Interviewer: What chemical problem does this site pose?

Designer: The target, a DUF1795 domain-containing protein from Saccharophagus degradans, mixes greasy and aromatic side chains with charged ones and exposed loop backbone. A nanobody must cover the former while accommodating the polar groups. None of these binders has been made or assayed; structures and binding effects alike are computed.

Interviewer: The target sequence is: MLRLLGLCIFIAFSPLCWGEPIALADGLMLDAEVAQKHKLTIKMEKVDTFGGLETLVGRVNGRLAYFVSAVPIDQPARKSVLWQRLSAELKRNSDQKRYTLLREGTVASEHAFDVEYKVVDYTQAGTRKIQIYYLLDASKSSYWVTATTVVVPELHATLARTNLLVSLLRPASP

The starting nanobody is: DVQLQESGGGLVQAGGSLRLSCAASGSIDDIFVMGWWRQAPGKEREFVARILNTGSIKLADSVKGRFTISIDSAENTLALQMNRLKPEDTAVYYCFAYVGLDYWGQGTQVTVSS

Predicted starting complex, target first:
């Protein structure tokens, strides 16, 4: 049967017409077609960072550019407490017991999230890390999202891409 | 500060069982992710199991039905129960924790003889 007003012609269609959503965490999704429309080249890959979480790998011109992962937050978000805990952990566990706050701001979500972020620069075990931390907060769900940039000289371009990616994240169901 | 101390590794016959434990120095309820990775000689580190602070569990396909991961909040420990062990389970097992940064234990050797 053809659907004349449907989204797709119904002939053995399945994920090809809809694009499979990418599950970044329990209840947090990214529509692959929407990401592609915005020229984000991303794929879920296994990496041994982020505590063994599912990780999105972002590429630019075929080159590895950034990693993104997310964790659900099990509480009404106390954003100041979460930021204070991050600051304490970075100071305690970085070389020289310090880090640099490079930038902070907000992201205008395409969905119902309040999004704050901080970009930090620190060294751990001799390795320099530029981390972008996001708090995604909505009335019934919150997420801690972390992005790691691979290309430090292009930080502004990478931050723009990770902010765009985060702006497109949505709840898995209304 | 999160410090991780593994225990429970050792030598066991194929088909046997071991229980690994990981003691955490901070409150385990404040940790976003805890879990286990393993590394066999000459191989890359491989995911085994993790549990989120929400209680959500994920196991690698190679260990489903044989391994169980759990948290004991009263003892502030993460456990990995390993049943029906096979020689291919031989590896160093690492406890890990994620609180915005990665923390790794020192590892504990598990050796499964045939």
């Amino acid at each position: 049967m053809l659907r004349l007003l449907g989204l797709c012609i119904f002939i053995a269609f399945s994920p090809l017409c809809w694009g499979e959503p990418i599950a970044l965490a329990d209840g947090l999704m990214l529509d692959a077609e929407v990401a592609q429309k915005h020229k984000l080249t991303i794929k879920m890959e296994k990496v041994d960072t982020f505590g063994g979480l599912e990780t999105l790998v972002g590429r630019v011109n075929g080159r590895l550019a950034y990693f993104v992962s997310a964790v659900p937050i099990d509480q009404p978000a106390r954003k100041s407490v979460l930021w204070q805990r991050l600051s304490a952990e970075l100071k305690r566990n970085s070389d020289q017991k310090r880090y640099t706050l490079l930038r902070e701001g907000t992201v205008a979500s395409e969905h119902a999230f309040d999004v704050e972020y901080k970009v930090v620069d620190y060294t751990q075990a001799g390795t320099r890390k530029i981390q972008i931390y996001y708090l995604l907060d909505a009335s019934k769900s919150s997420y801690w999202v972390t992005a790691t940039t691979v290309v430090v000289p292009e930080l502004h371009a990478t931050l723009a891409r990770t902010n765009l990616l985060v702006s497109l994240l949505r709840p898995a169901s209304p | 500060d999160v410090q991780l101390q593994e225990s429970g590794g050792g030598l066991v016959q194929a088909g046997g069982s071991l229980r690994l434990s990981c003691a955490a120095s901070g409150s385990i309820d404040d940790i976003f992710v805890m879990g286990w990775w393993r590394q066999a000689p000459g191989k890359e580190r491989e995911f085994v199991a993790r549990i989120l602070n929400t209680g959500s569990i994920k196991l690698a396909d190679s260990v489903k039905g044989r391994f169980t991961i759990s948290i004991d909040s009263a003892e502030n420990t993460l456990a990995l129960q390993m049943n029906r062990l096979k020689p291919e389970d031989t590896a160093v097992y690492y406890c890990f924790a994620y609180v915005g940064l990665d923390y790794w234990g020192q590892g504990t050797q598990v050796t499964v003889s045939s």

Numbering runs sequentially along each chain, not by an antibody scheme. What does G100F do in the binder's CDR3?

Designer: Gly100 offers only a backbone hydrogen bond to the target's Tyr133. With phenylalanine, computed binding goes up sharply, and this becomes the working design. The bond remains, and the ring lies against the target's Leu82, Arg85, Leu86, Glu89 and Trp144, probably filling space that glycine leaves empty.

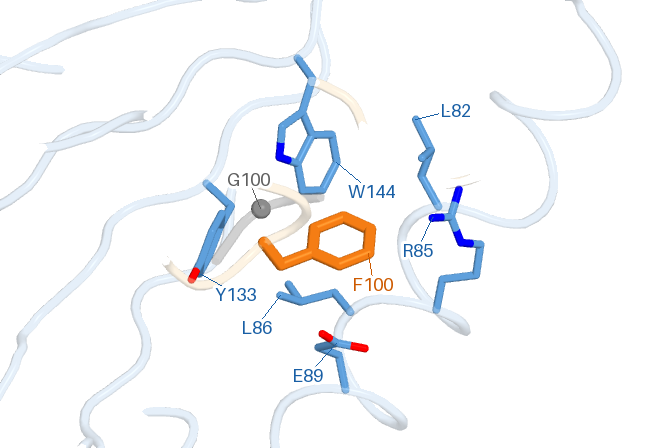
G100F with target Leu82, Arg85, Leu86, Glu89, Tyr133 and Trp144, the old side chain in gray, the new in orange and the target in blue. In every panel, a dashed line is a polar contact in that particular model; the text follows the consensus of the predictions, so the two can differ.

Interviewer: And R50N/Y98R/L101F?

Designer: In CDR2, Arg50 pairs with target Glu54. In CDR3, Tyr98 touches target Phe50 and Leu53 and hydrogen-bonds to Thr146, while Leu101 meets target Leu90, Asn93, Tyr122 and Gln124. The combination is predicted to weaken binding and is dropped. Phe101 reaches more residues, but the Glu54 salt bridge and the bonds to Thr146 and Tyr133 disappear. No single change can be blamed.

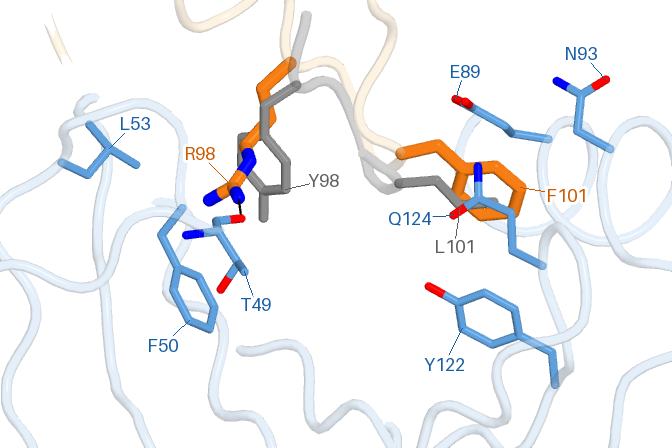
L101F and Y98R with target Phe50, Leu53, Glu89, Asn93 and Tyr122.

Interviewer: What about F32I in CDR1?

Designer: Phe32 rests on the target's Val71, Leu82 and Trp144. Computed binding goes down. Isoleucine makes no lasting contact, perhaps because it is too short.

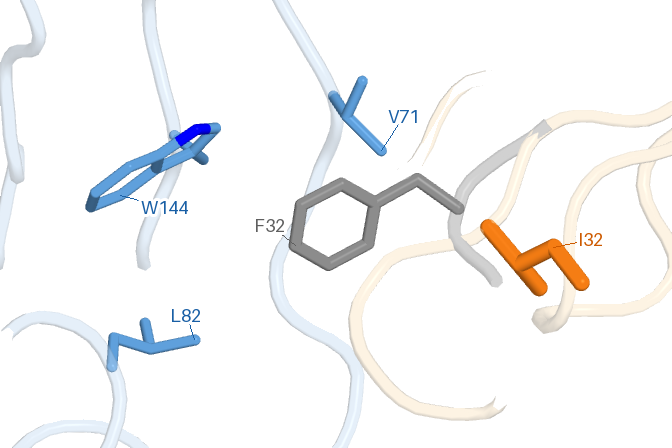
F32I with target Val71, Leu82 and Trp144.

Interviewer: How does F32L compare?

Designer: It replaces the same ring and is disfavored by the calculation, so Phe32 stays. Leucine only grazes target Val71 and Trp144, suggesting that this patch needs an aromatic ring's reach as well as hydrophobicity.

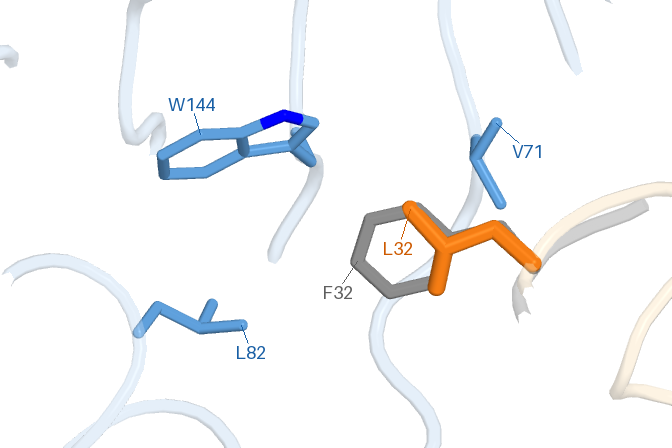
F32L with target Val71, Leu82 and Trp144.

Interviewer: What happens with Y103N in CDR3?

Designer: Tyr103 hydrogen-bonds to the target's helical Glu89 and Asn93 and leans on the latter. The change is computed to be unfavorable and is discarded. Asparagine hardly reaches Glu89; it is polar, but apparently too short to make those bonds.

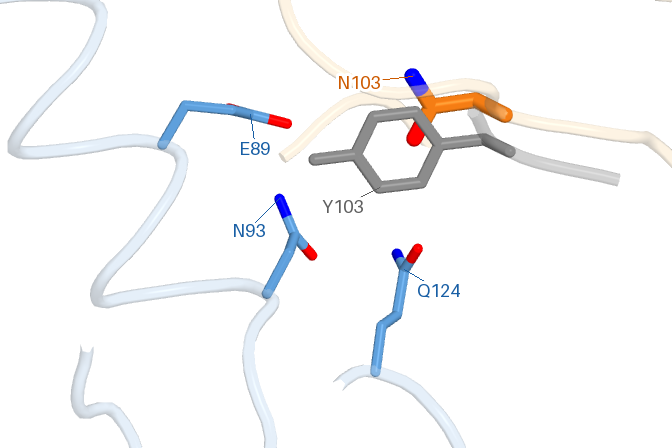
Y103N with target Glu89, Asn93 and Gln124.

Interviewer: Take V33Y/N53E/T54R.

Designer: Val33 in CDR1 touches target Gly51 and Leu53. In CDR2, Asn53 skims target Pro72, Asp74 and Arg78, and Thr54 rests on Asp74. Computed binding goes down, so all three revert. Tyr33 bonds to the target's Phe50 backbone, and Glu53 and Arg54 form salt bridges with target Arg78 and Asp74, respectively. However, Glu53 also sits near the like-charged Asp74, which may offset the gains.

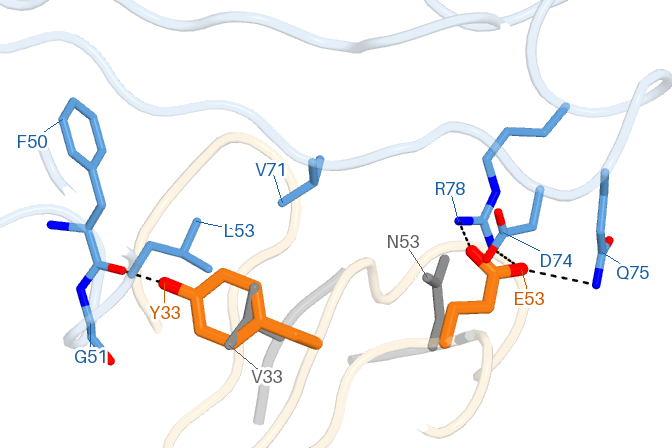
V33Y and N53E with target Phe50, Leu53, Val71, Asp74 and Arg78.

Interviewer: And D102T in CDR3?

Designer: Asp102 hydrogen-bonds to target Thr49 and, through its backbone, to Gln124. Computed binding is essentially unchanged, and aspartate stays. Threonine keeps only the backbone bond, so the bond to Thr49 seems dispensable.

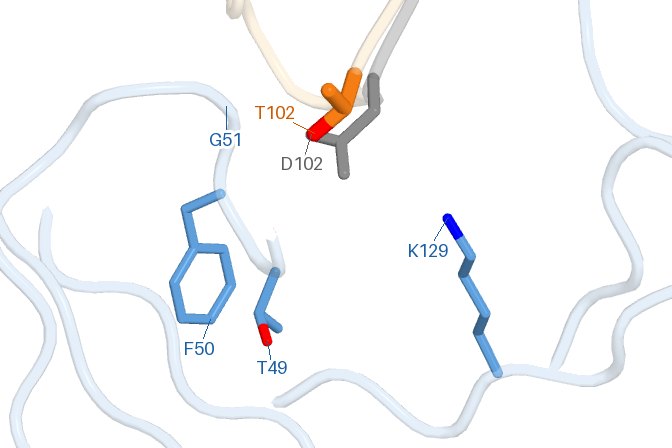
D102T with target Thr49, Phe50, Gly51 and Lys129.

Interviewer: What does F96S do?

Designer: Phe96, at the base of CDR3, lies against target Phe50 and Gly51. Predicted binding holds about level, and the change is not kept. Serine scarcely touches Gly51, implying that the ring contributes little.

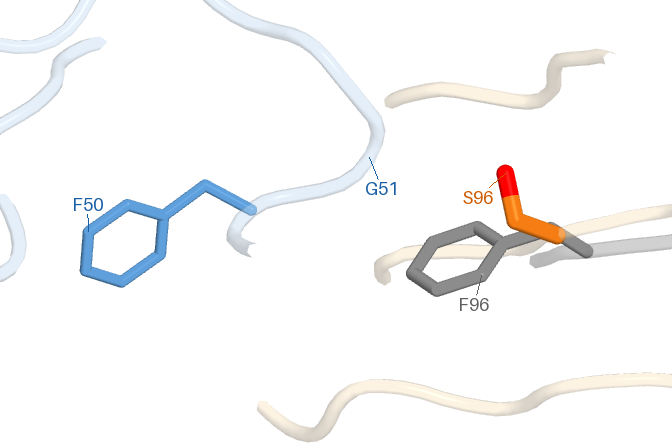
F96S with target Phe50 and Gly51.

Interviewer: And F96W?

Designer: Replacing that same phenylalanine with tryptophan is predicted to weaken binding, so it is dropped. It touches the same two target residues, and the binder's framework Trp37 shifts from target Val47 to Gly51. Crowding is possible, but the contacts give no clear explanation.

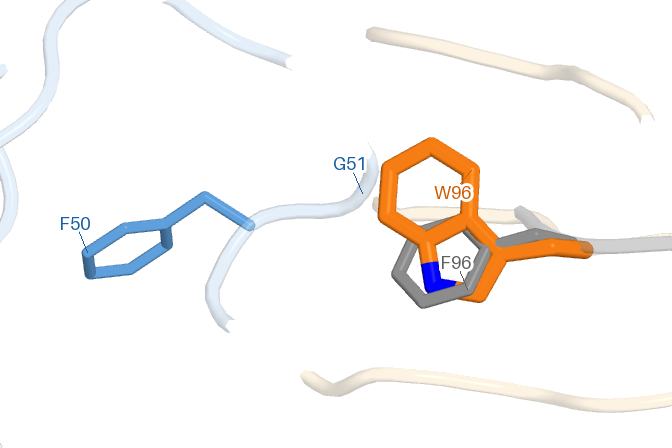
F96W with target Phe50 and Gly51.

Interviewer: What about V99N in CDR3?

Designer: Val99 only brushes target Arg85. The change is favored by the calculation and joins G100F in the working design. Asparagine hydrogen-bonds to Arg85, so an amide plausibly suits this charged neighborhood better than a hydrocarbon.

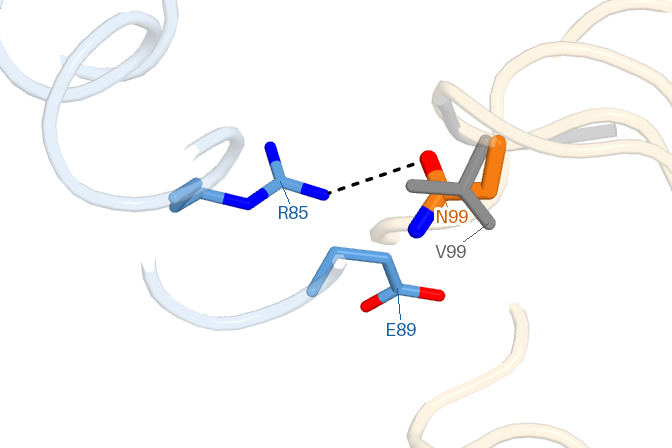
V99N with target Arg85 and Glu89.

Interviewer: How does the step N99W/D102M/Y103K go?

Designer: The binder's Asn99 bonds to target Arg85, Asp102 to Thr49, Gln124 and the Phe50 backbone, and Tyr103 to Glu89 and Asn93. Computed binding goes down steeply, and the set is rejected. Trp99 lies on target Arg85 and Glu89, Met102 touches Gly51, and Lys103 pairs with Glu89. These contacts apparently cannot replace so many hydrogen bonds, though each change's share is unknown.

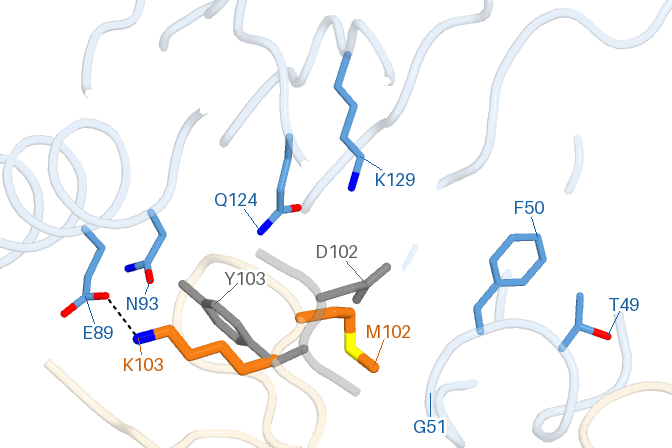
D102M and Y103K with target Thr49, Phe50, Gly51, Glu89 and Asn93.

Interviewer: And Y98W?

Designer: Tyr98 touches target Phe50 and Leu53 and bonds to Thr146. The calculation shows no real difference, so tyrosine stays. Tryptophan covers target Phe50, Val71 and Thr146, seemingly trading the hydrogen bond for packing of similar worth.

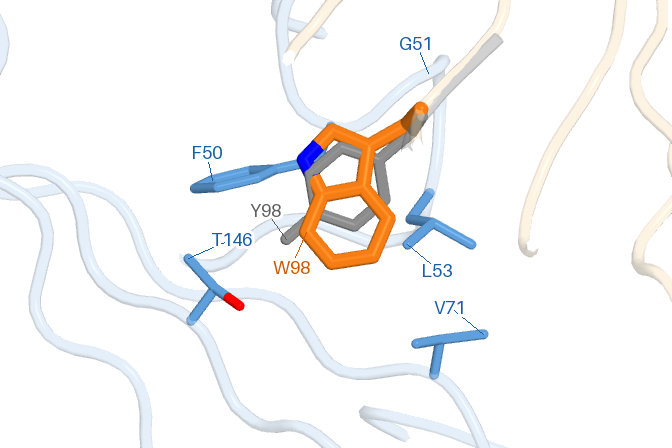
Y98W with target Phe50, Leu53, Val71 and Thr146.

Interviewer: What about F32Y/F96L/Y98W?

Designer: Phe32 rests on target Val71, Leu82 and Trp144, Phe96 on Gly51, and Tyr98 sits as just described. Together they are predicted to strengthen binding, and all enter the working design. Tyr32 touches target Val71, Ile73 and Trp144 and hydrogen-bonds to Trp144. Leu96 still meets Gly51, and Trp98 packs as it did alone. The binder's Asn53 gains a bond to target Asp74, while Asn99 loses its bond to Arg85. Since Y98W alone is neutral, Tyr32 is a plausible contributor, but nothing isolates it.

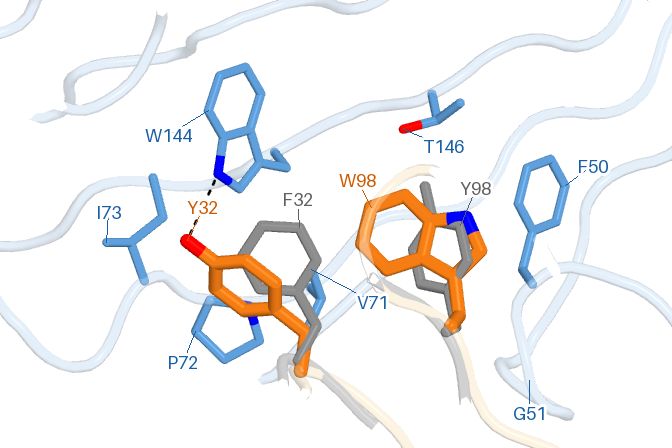
Y98W and F32Y with target Phe50, Val71, Ile73, Trp144 and Thr146.

Interviewer: What does F100A do?

Designer: Phe100 now contacts target Arg85, Leu86, Glu89, Tyr133 and Trp144. Alanine is computed to be strongly unfavorable, so the ring stays. Only the Glu89 contact and the backbone bond to Tyr133 survive. As with glycine, a small residue probably leaves this space unfilled.

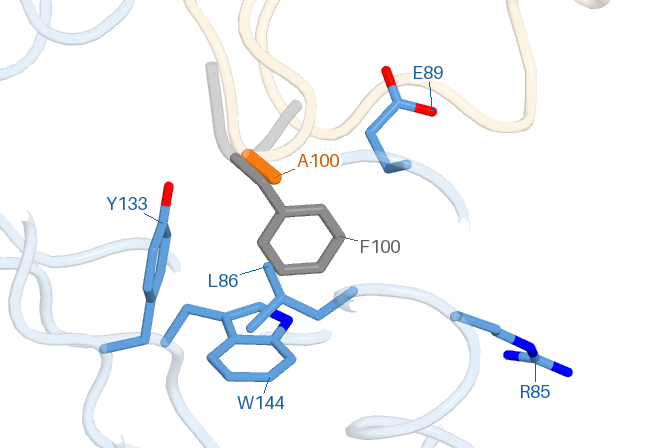
F100A with target Arg85, Leu86, Glu89, Tyr133 and Trp144.

Interviewer: And L101A?

Designer: Leu101 nestles among target Glu89, Leu90, Asn93, Tyr122 and Gln124. Computed binding goes down a long way, and leucine is retained. Alanine reaches only Asn93, so the likely cost is lost packing between the target's helix and strands.

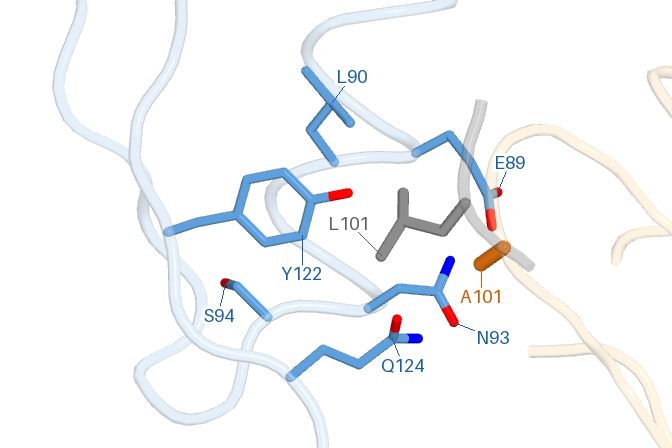
L101A with target Glu89, Leu90, Asn93, Tyr122 and Gln124.

Interviewer: Which design comes out best?

Designer: The one carrying F32Y/F96L/Y98W/V99N/G100F, with a confidently modelled interface and predicted binding far above the start. Its sequence is: DVQLQESGGGLVQAGGSLRLSCAASGSIDDIYVMGWWRQAPGKEREFVARILNTGSIKLADSVKGRFTISIDSAENTLALQMNRLKPEDTAVYYCLAWNFLDYWGQGTQVTVSS

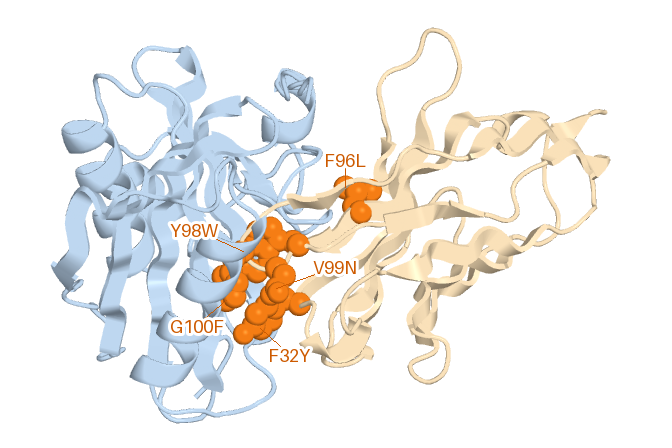
The whole final complex, with the target in pale blue, the binder in pale orange and the side chains that differ from the start as orange spheres.

Interviewer: So what does this target want from a binder?

Designer: The predictions favor two hydrophobic anchors in CDR3: phenylalanine at 100, against target Leu86 and Trp144, and leucine at 101, against target Leu90 and Tyr122. They also favor an aromatic ring at binder position 32, near target Val71 and Trp144, and tyrosine at 103, reaching target Glu89 and Asn93. Asparagine is preferred to valine at 99, although its hydrogen bond does not persist. Binder position 98 accepts tyrosine or tryptophan, 102 aspartate or threonine, and 96 something smaller than phenylalanine.

The calculations argue against shrinking the anchors, putting aliphatic residues at 32, shortening 103 or placing tryptophan at 96. New salt bridges appear in combinations with weaker predicted binding, so they are no assurance of a gain.